Interviewer: Our starting design is a nanobody against uL24, a large ribosomal subunit protein from Spirochaetota, with each chain numbered sequentially.

Target: MKIRKNDEVIVVSGSDKGRRGKVLRVFPAKERVLVQGVNLIKKTVKKNQEYPNGTILEKEASIHISNVMLFCPKLNKGVRVEFFVDNEGNKKRKAKGSDYIFE

Starting binder: QVQLQESGGGLVQAGGSLRLSCAASGTISDIYSMGWYRQAPGKERELVAGITFLDIINYADSVKSRFTISRDNAKNTVYLQMNSLKPEDTAVYYCAAVLFGRDMETYWGQGTQVTVSS

The two are predicted to dock like this:
């Protein structure tokens, strides 16, 4: 999967189009991700020790990876990614159209 | 397609100010960001300042606190206010627009010369 936890991504479609955020979690089998501050939903929390009266919290819901692009800080935009294997056999991600390599 | 028209460059003494403008026309509904790059002789083109349609702003460290980017949505125009100019700010300044799309293509203006004399 081209997108990994802790990547910065740009939302390129949908109601959150243009938002930029850190990937909190990846769901490879479903091709979905959680992105910080993106696709926020309200979730009811019933009474417990932390919230004796219950509460409503906002939490990210997943979005499909087709709705995001990896953010390249060198190009200051979303980019497509190419894989390559370095001299030590490690799989690396390179921004298409640049020499920028993601970690 | 997007066309970009820069204006406002020129010759100024160190410590002075200039305001650059860049007006976008064409298929402007898909613009993600607009901004300014500069290129001095013998150097790579570098980001100076950028602003997204959600007003997320980035500055190069060398221009922070001296330069201010802003935009006028009604006119599809971005401005770069350059204060406390230094000779090392001398460069051709290029407007750039990045569009949403499969490749997030960047469109460039023709550039405007800024020259800061000591």
């Amino acid at each position: 999967m081209k997108i990994r936890k802790n990547d910065e991504v740009i939302v390129v479609s949908g109601s959150d189009k243009g938002r930029r955020g850190k990937v909190l979690r990846v769901f490879p089998a479903k091709e979905r991700v959680l992105v910080q501050g993106v696709n926020l939903i309200k979730k009811t929390v019933k009474k417990n020790q932390e919230y004796p009266n219950g509460t409503i919290l906002e939490k990210e819901a997943s979005i499909h990876i087709s709705n995001v692009m990896l953010f390249c800080p060198k190009l200051n935009k979303g980019v497509r990614v190419e894989f390559f294997v370095d001299n030590e056999g490690n799989k690396k991600r390179k921004a298409k159209g640049s020499d920028y390599i993601f970690e | 397609q997007v066309q970009l028209q820069e204006s406002g460059g020129g010759l100024v003494q160190a410590g002075g100010s200039l305001r650059l403008s860049c007006a976008a026309s064409g298929t402007i509904s898909d613009i993600y960001s607009m901004g300014w790059y500069r290129q001095a002789p013998g150097k790579e083109r570098e980001l100076v300042a950028g602003i997204t349609f959600l007003d997320i702003i980035n500055y190069a460290d060398s221009v922070k606190s001296r330069f201010t980017i802003s935009r006028d949505n009604a006119k599809n125009t971005v401005y770069l206010q350059m204060n406390s100019l230094k000779p090392e700010d001398t460069a051709v300044y290029y407007c750039a627009a990045v569009l949403f799309g499969r490749d997030m293509e960047t469109y460039w203006g023709q550039g405007t010369q800024v020259t800061v004399s000591s």

How does it sit?

Designer: The binder's Y32, F53, L54 and F100 gather around target G18, while CDR3 reaches target M69, K77 and R80. Binder L47 and N58 meet target N76. All structures and effects here come from comparing computed models, not from measurement.

Interviewer: The first step is F53Y, where the phenylalanine rests on target K17 and G18. Does the variant lose affinity?

Designer: Yes, predicted affinity falls steeply, and no reliable pose emerges. The added hydroxyl may be hard to accommodate there.

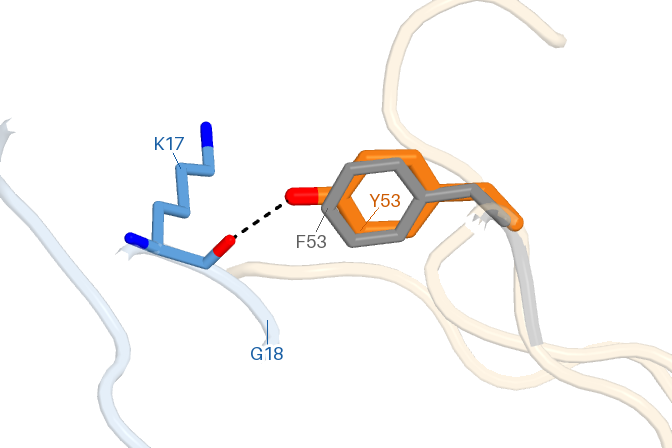
F53Y by target K17 and G18, with the old side chain gray, the new orange and target residues blue. Dashes in these pictures mark polar contacts in a single prediction; some don't hold up in repeat predictions, and the text doesn't count them.

Interviewer: Binder Y32 lies against target I10 and G18. Does Y32G make a better or worse binder?

Designer: A much worse one, as modelled, with no clear placement. Glycine probably leaves that surface uncovered.

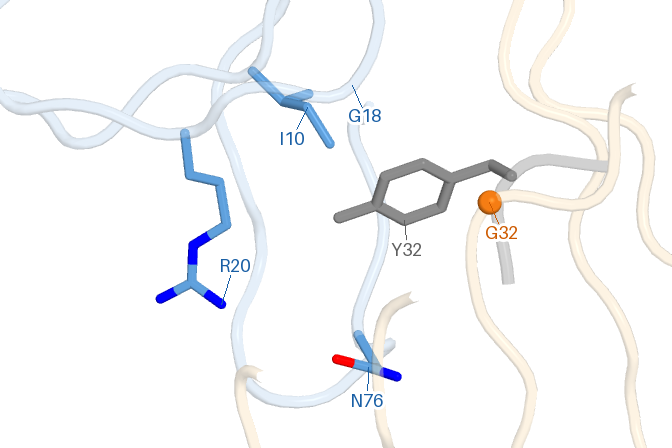
Y32G near target I10 and G18.

Interviewer: L54 contacts target G18 and R19, and I56 grazes target G18 and R20. If I introduce L54Y and I56L, does binding go down?

Designer: No, predicted binding goes up, and this becomes the baseline. Y54 keeps both contacts and L56 settles against target R20, though binder F53 leaves G18. Better packing along the arginines may explain it, but neither edit is isolated.

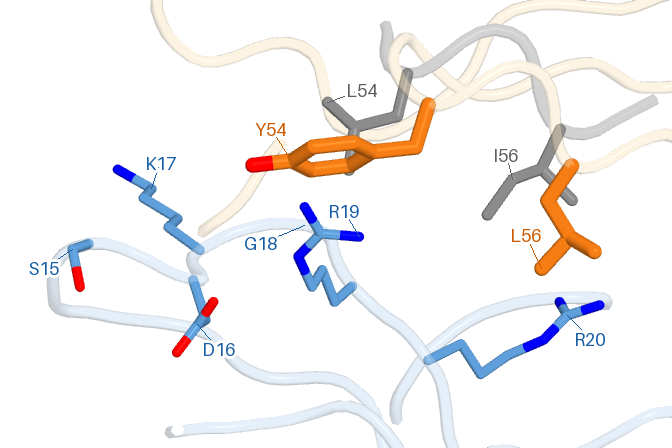
L54Y and I56L near target G18, R19 and R20.

Interviewer: Y54 covers target G18 and R19, and V98 meets target K77. With Y54D and V98Y, which way would binding move?

Designer: Most likely far downward, with the pose uncertain. Aspartate may sacrifice packing, or tyrosine may crowd the lysine.

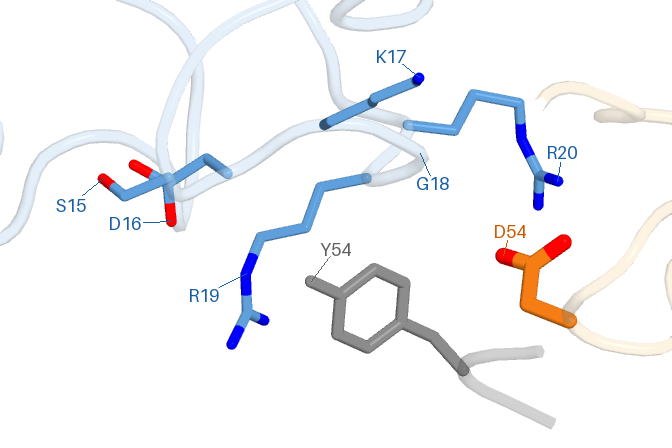
Y54D near target G18 and R19.

Interviewer: M104 touches target M69 and G78, and its backbone hydrogen-bonds to target K77. Is M104F a downgrade?

Designer: Yes, a large predicted downgrade, lacking a dependable pose. A rigid ring may not fit where methionine can bend.

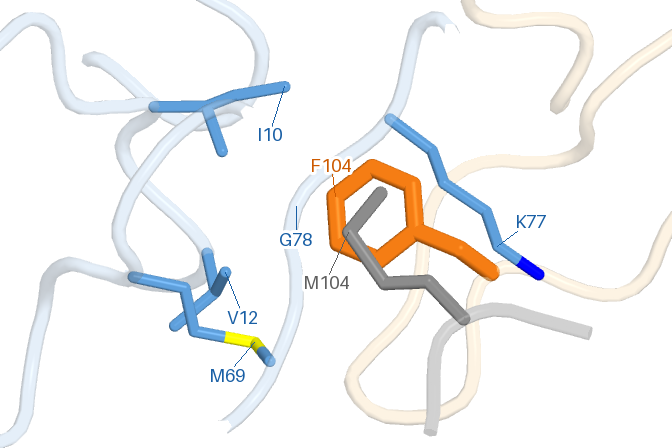
M104F near target M69, K77 and G78.

Interviewer: Back to Y54, on target G18 and R19. Does Y54S alone cost affinity?

Designer: Yes, the computed loss is severe, and the placement is unclear. Serine is probably too small and polar to cover that patch.

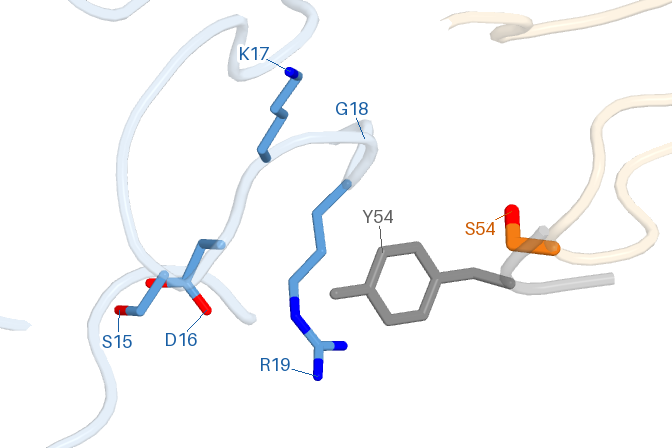
Y54S near target G18 and R19.

Interviewer: D103 forms a salt bridge with target R80. Is the binder better or worse with D103Y?

Designer: Far worse in the prediction, without a convincing pose. Tyrosine removes the negative charge, which suggests that the pairing matters.

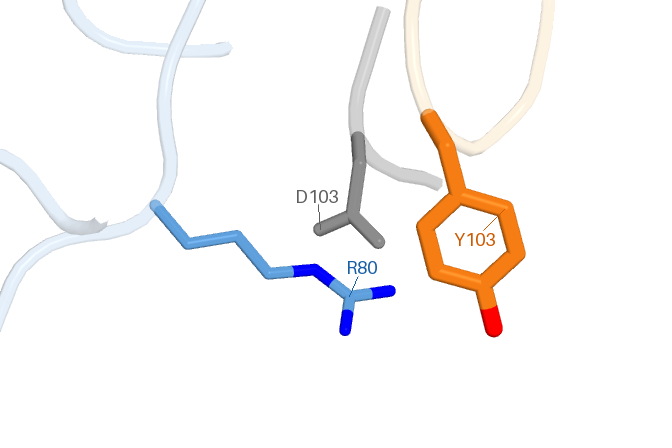
D103Y near target R80.

Interviewer: F100 spans target V12, K17 and G18. If I put in F100L, does binding drop?

Designer: Yes, it is expected to drop sharply, and the docking becomes doubtful. Leucine is hydrophobic too, so the ring's breadth may be what counts.

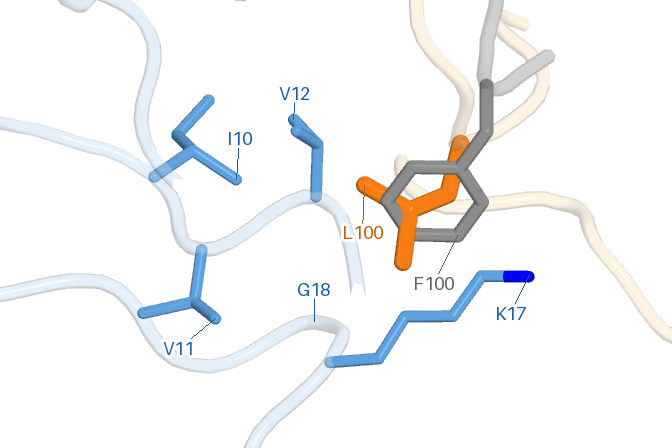
F100L near target V12, K17 and G18.

Interviewer: R102 lies against target R80 despite their like charges, and T106 now only brushes target K77. Where would R102L with T106F take binding?

Designer: Far downward, the prediction says, with no settled pose. Any relief from repulsion seems outweighed, though either edit could be responsible.

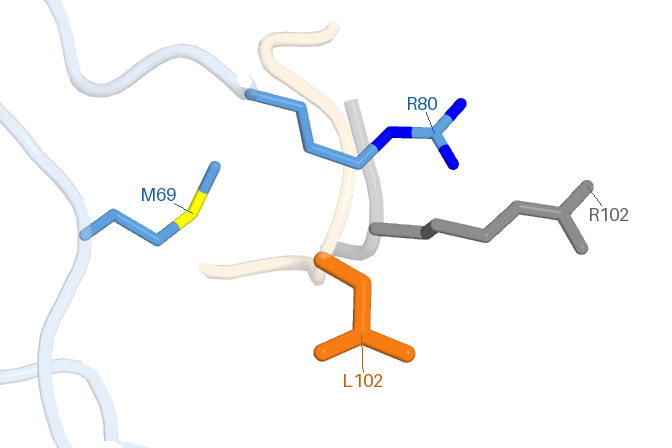
R102L near target M69 and R80, laid onto the earlier design's pose.

Interviewer: M104 meets target M69, K77 and G78, while E105 skims K77. Should M104Q with E105Q count as a downgrade?

Designer: Yes, a major computed one, with no trustworthy placement. One edit puts a polar group in a greasy spot and the other removes an acid near lysine. Either might hurt.

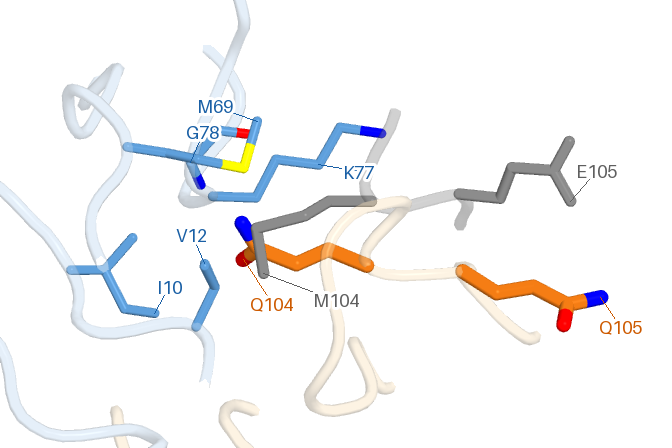
M104Q and E105Q near target M69, K77 and G78.

Interviewer: Y54 sits on target G18 and R19, and T106 hardly reaches target K77. Do Y54M and T106D lose affinity?

Designer: No, they gain predicted affinity, and both enter the baseline. M54 keeps the same contacts, D106 forms a salt bridge with target K77, and binder M104 now packs against that lysine. The charge pair is a plausible cause, but methionine may contribute.

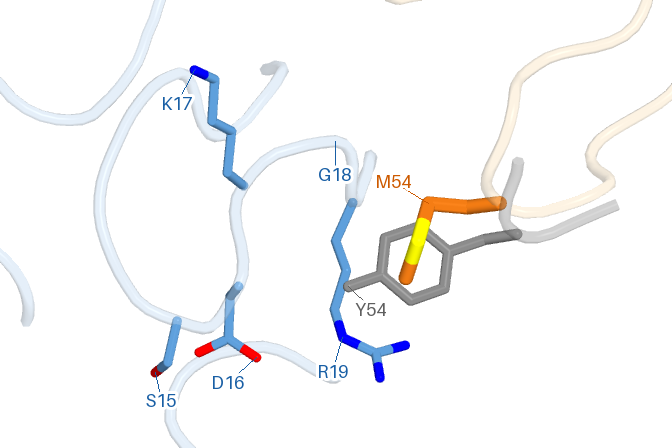
Y54M near target G18 and R19.

Interviewer: R102 is near target R80, and D106 pairs with target K77. Better or worse with R102Y and D106V?

Designer: Much worse, as computed. Y102 packs against R80 and makes a backbone hydrogen bond to it, while V106 rests on K77. Elsewhere, binder F53, N58 and D103 gain contacts with target G18, N76 and K77, respectively. These additions may not make up for the lost salt bridge.

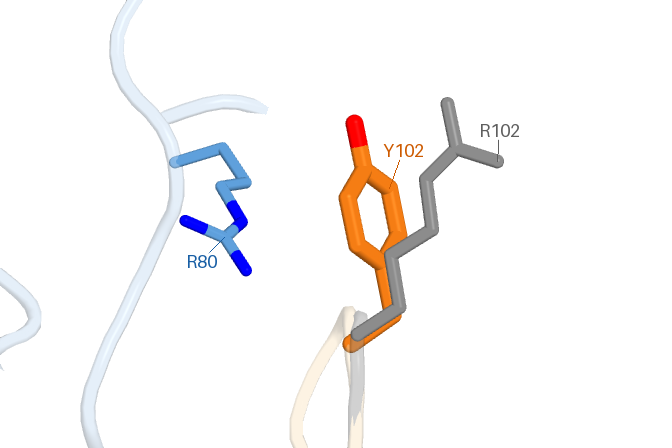
R102Y near target R80.

Interviewer: Y32 covers target I10 and G18, and N58 now just grazes target N76. If I make Y32P and N58L, does binding fall?

Designer: Yes, modelled binding falls heavily, leaving the pose in doubt. Losing the tyrosine would fit the glycine result, though N58L could share the blame.

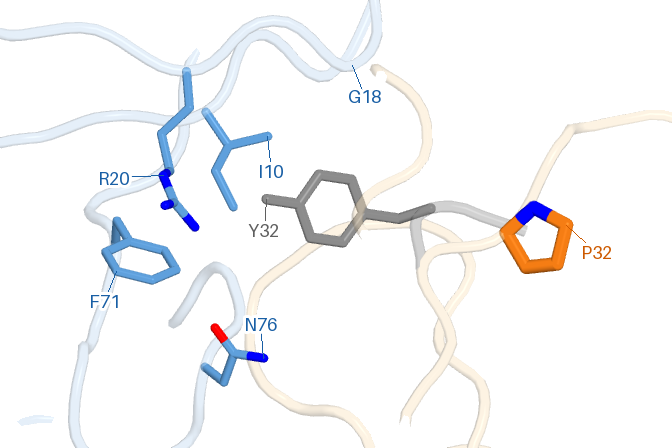
Y32P near target I10 and G18, laid onto the earlier design's pose.

Interviewer: Suppose the baseline acquires N58S, at that faint contact with target N76, and D103W, at the bridge to target R80. Which direction?

Designer: Steeply downward, most likely, with no firm placement. As with D103Y, I suspect the missing acid, although the edits aren't separated.

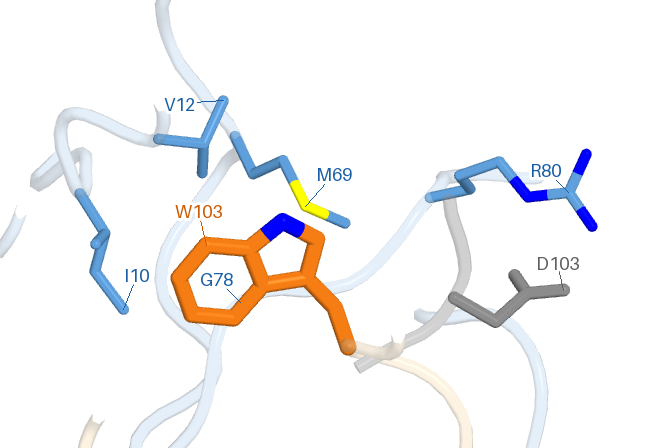
D103W near target M69 and R80, laid onto the earlier design's pose.

Interviewer: M54 contacts target G18 and R19, and G101 brushes target M69. Is M54L with G101R a downgrade?

Designer: Yes, a big one in the prediction, with an unresolved pose. Leucine served at 54 in the starting design, so I lean toward blaming the bulky arginine facing an already basic target.

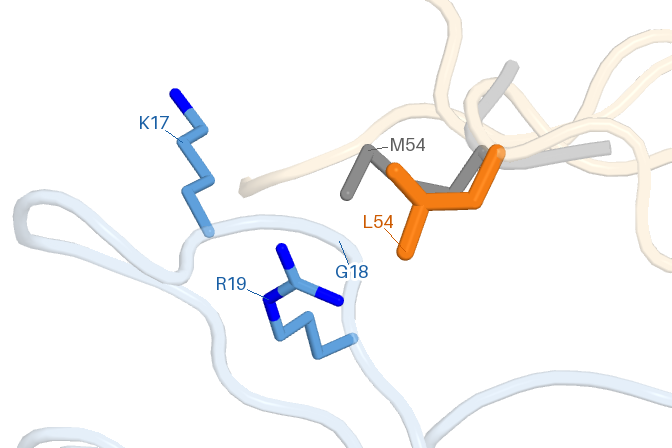
M54L near target G18 and R19, laid onto the earlier design's pose.

Interviewer: D106 bridges to target K77. Does D106L by itself lose affinity?

Designer: Yes, a great deal of predicted affinity, and the pose is unreliable. This single edit supports a role for the charge pair.

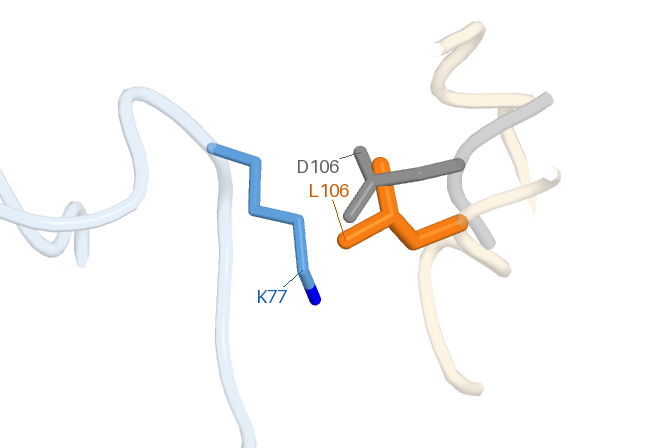
D106L near target K77.

Interviewer: F100 lies on target V12, K17 and G18, and R102 neighbors target R80. Do F100A and R102Y help or harm?

Designer: They do serious harm to modelled binding, and no clear pose remains. Alanine probably strips away even more packing than leucine did, though R102Y may add to the loss.

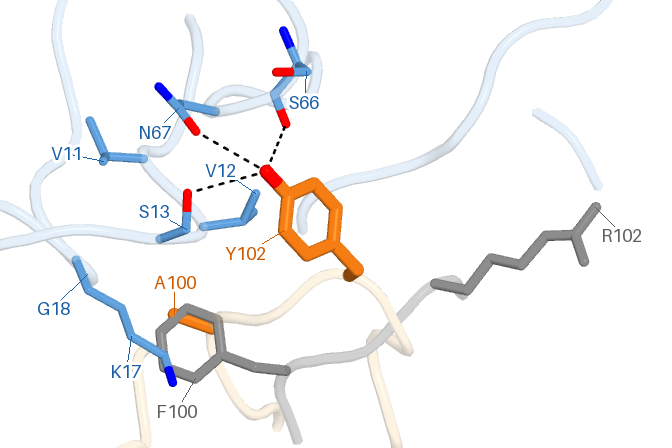
F100A and R102Y with target V12, K17 and G18.

Interviewer: F53 no longer has a steady target contact. If I introduce F53I, does binding go down?

Designer: No, it is predicted to rise, and the edit joins the baseline. I53 packs against target G18. A compact, branched side chain may fit there better than a ring.

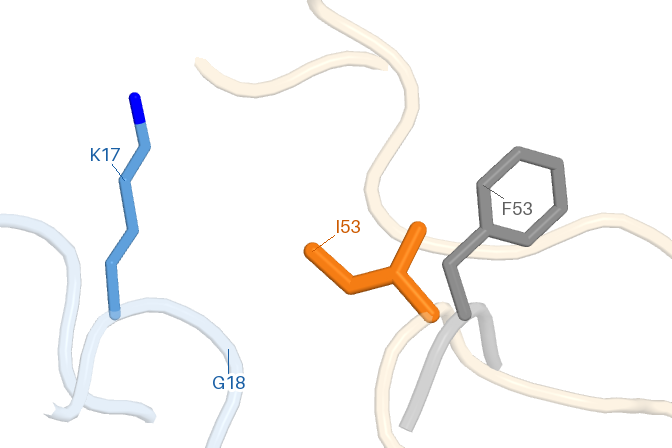
F53I near target K17 and G18.

Interviewer: G101 only skims target M69. With G101L, where would binding move?

Designer: Far downward, by the computation. L101 finds no consistent contact, while binder D103 gains packing against target R80. The contacts don't explain the loss, but the loop may need glycine's flexibility.

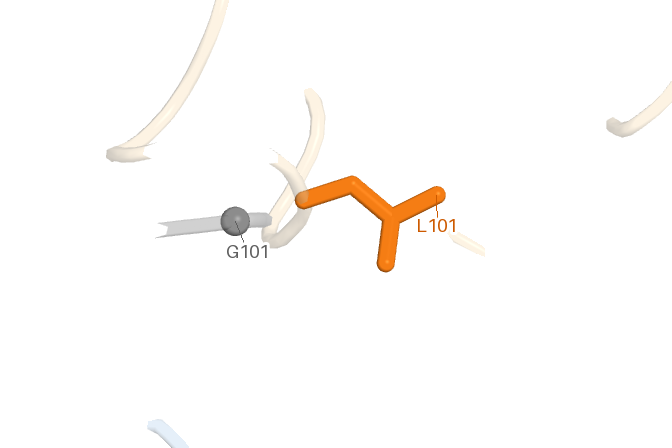
G101L, with no target residue close enough to be drawn.

Interviewer: Which design comes out best overall?

Designer: The one carrying F53I, Y54M, I56L and T106D. Its modelled interface is confident, and it is predicted to bind far better than the start.

Final binder: QVQLQESGGGLVQAGGSLRLSCAASGTISDIYSMGWYRQAPGKERELVAGITIMDLINYADSVKSRFTISRDNAKNTVYLQMNSLKPEDTAVYYCAAVLFGRDMEDYWGQGTQVTVSS

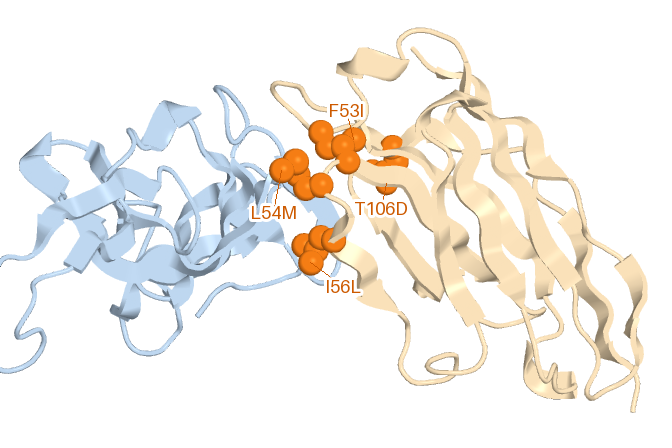
The final complex, with the target pale blue, the binder pale orange and side chains that differ from the start as orange spheres.

Interviewer: What does this target want from a binder?

Designer: The predictions favor hydrophobic cover around target G18, flanked by I10, V12 and the K17 to R20 stretch. On the binder, that means rings at 32 and 100, isoleucine at 53, a sizeable side chain such as methionine or tyrosine at 54, and possibly leucine at 56.

They also favor binder acids at 103 and 106, paired with target R80 and K77, and flexible M104 against target I10, M69, K77 and G78. Binder R102 stays despite its charge, although its replacements are never tested alone.

They argue against shrinking 32 or 100, a small polar residue at 54, tyrosine at 53, a ring at 104, a bulky replacement for G101, and trading either acid for a hydrophobic side chain.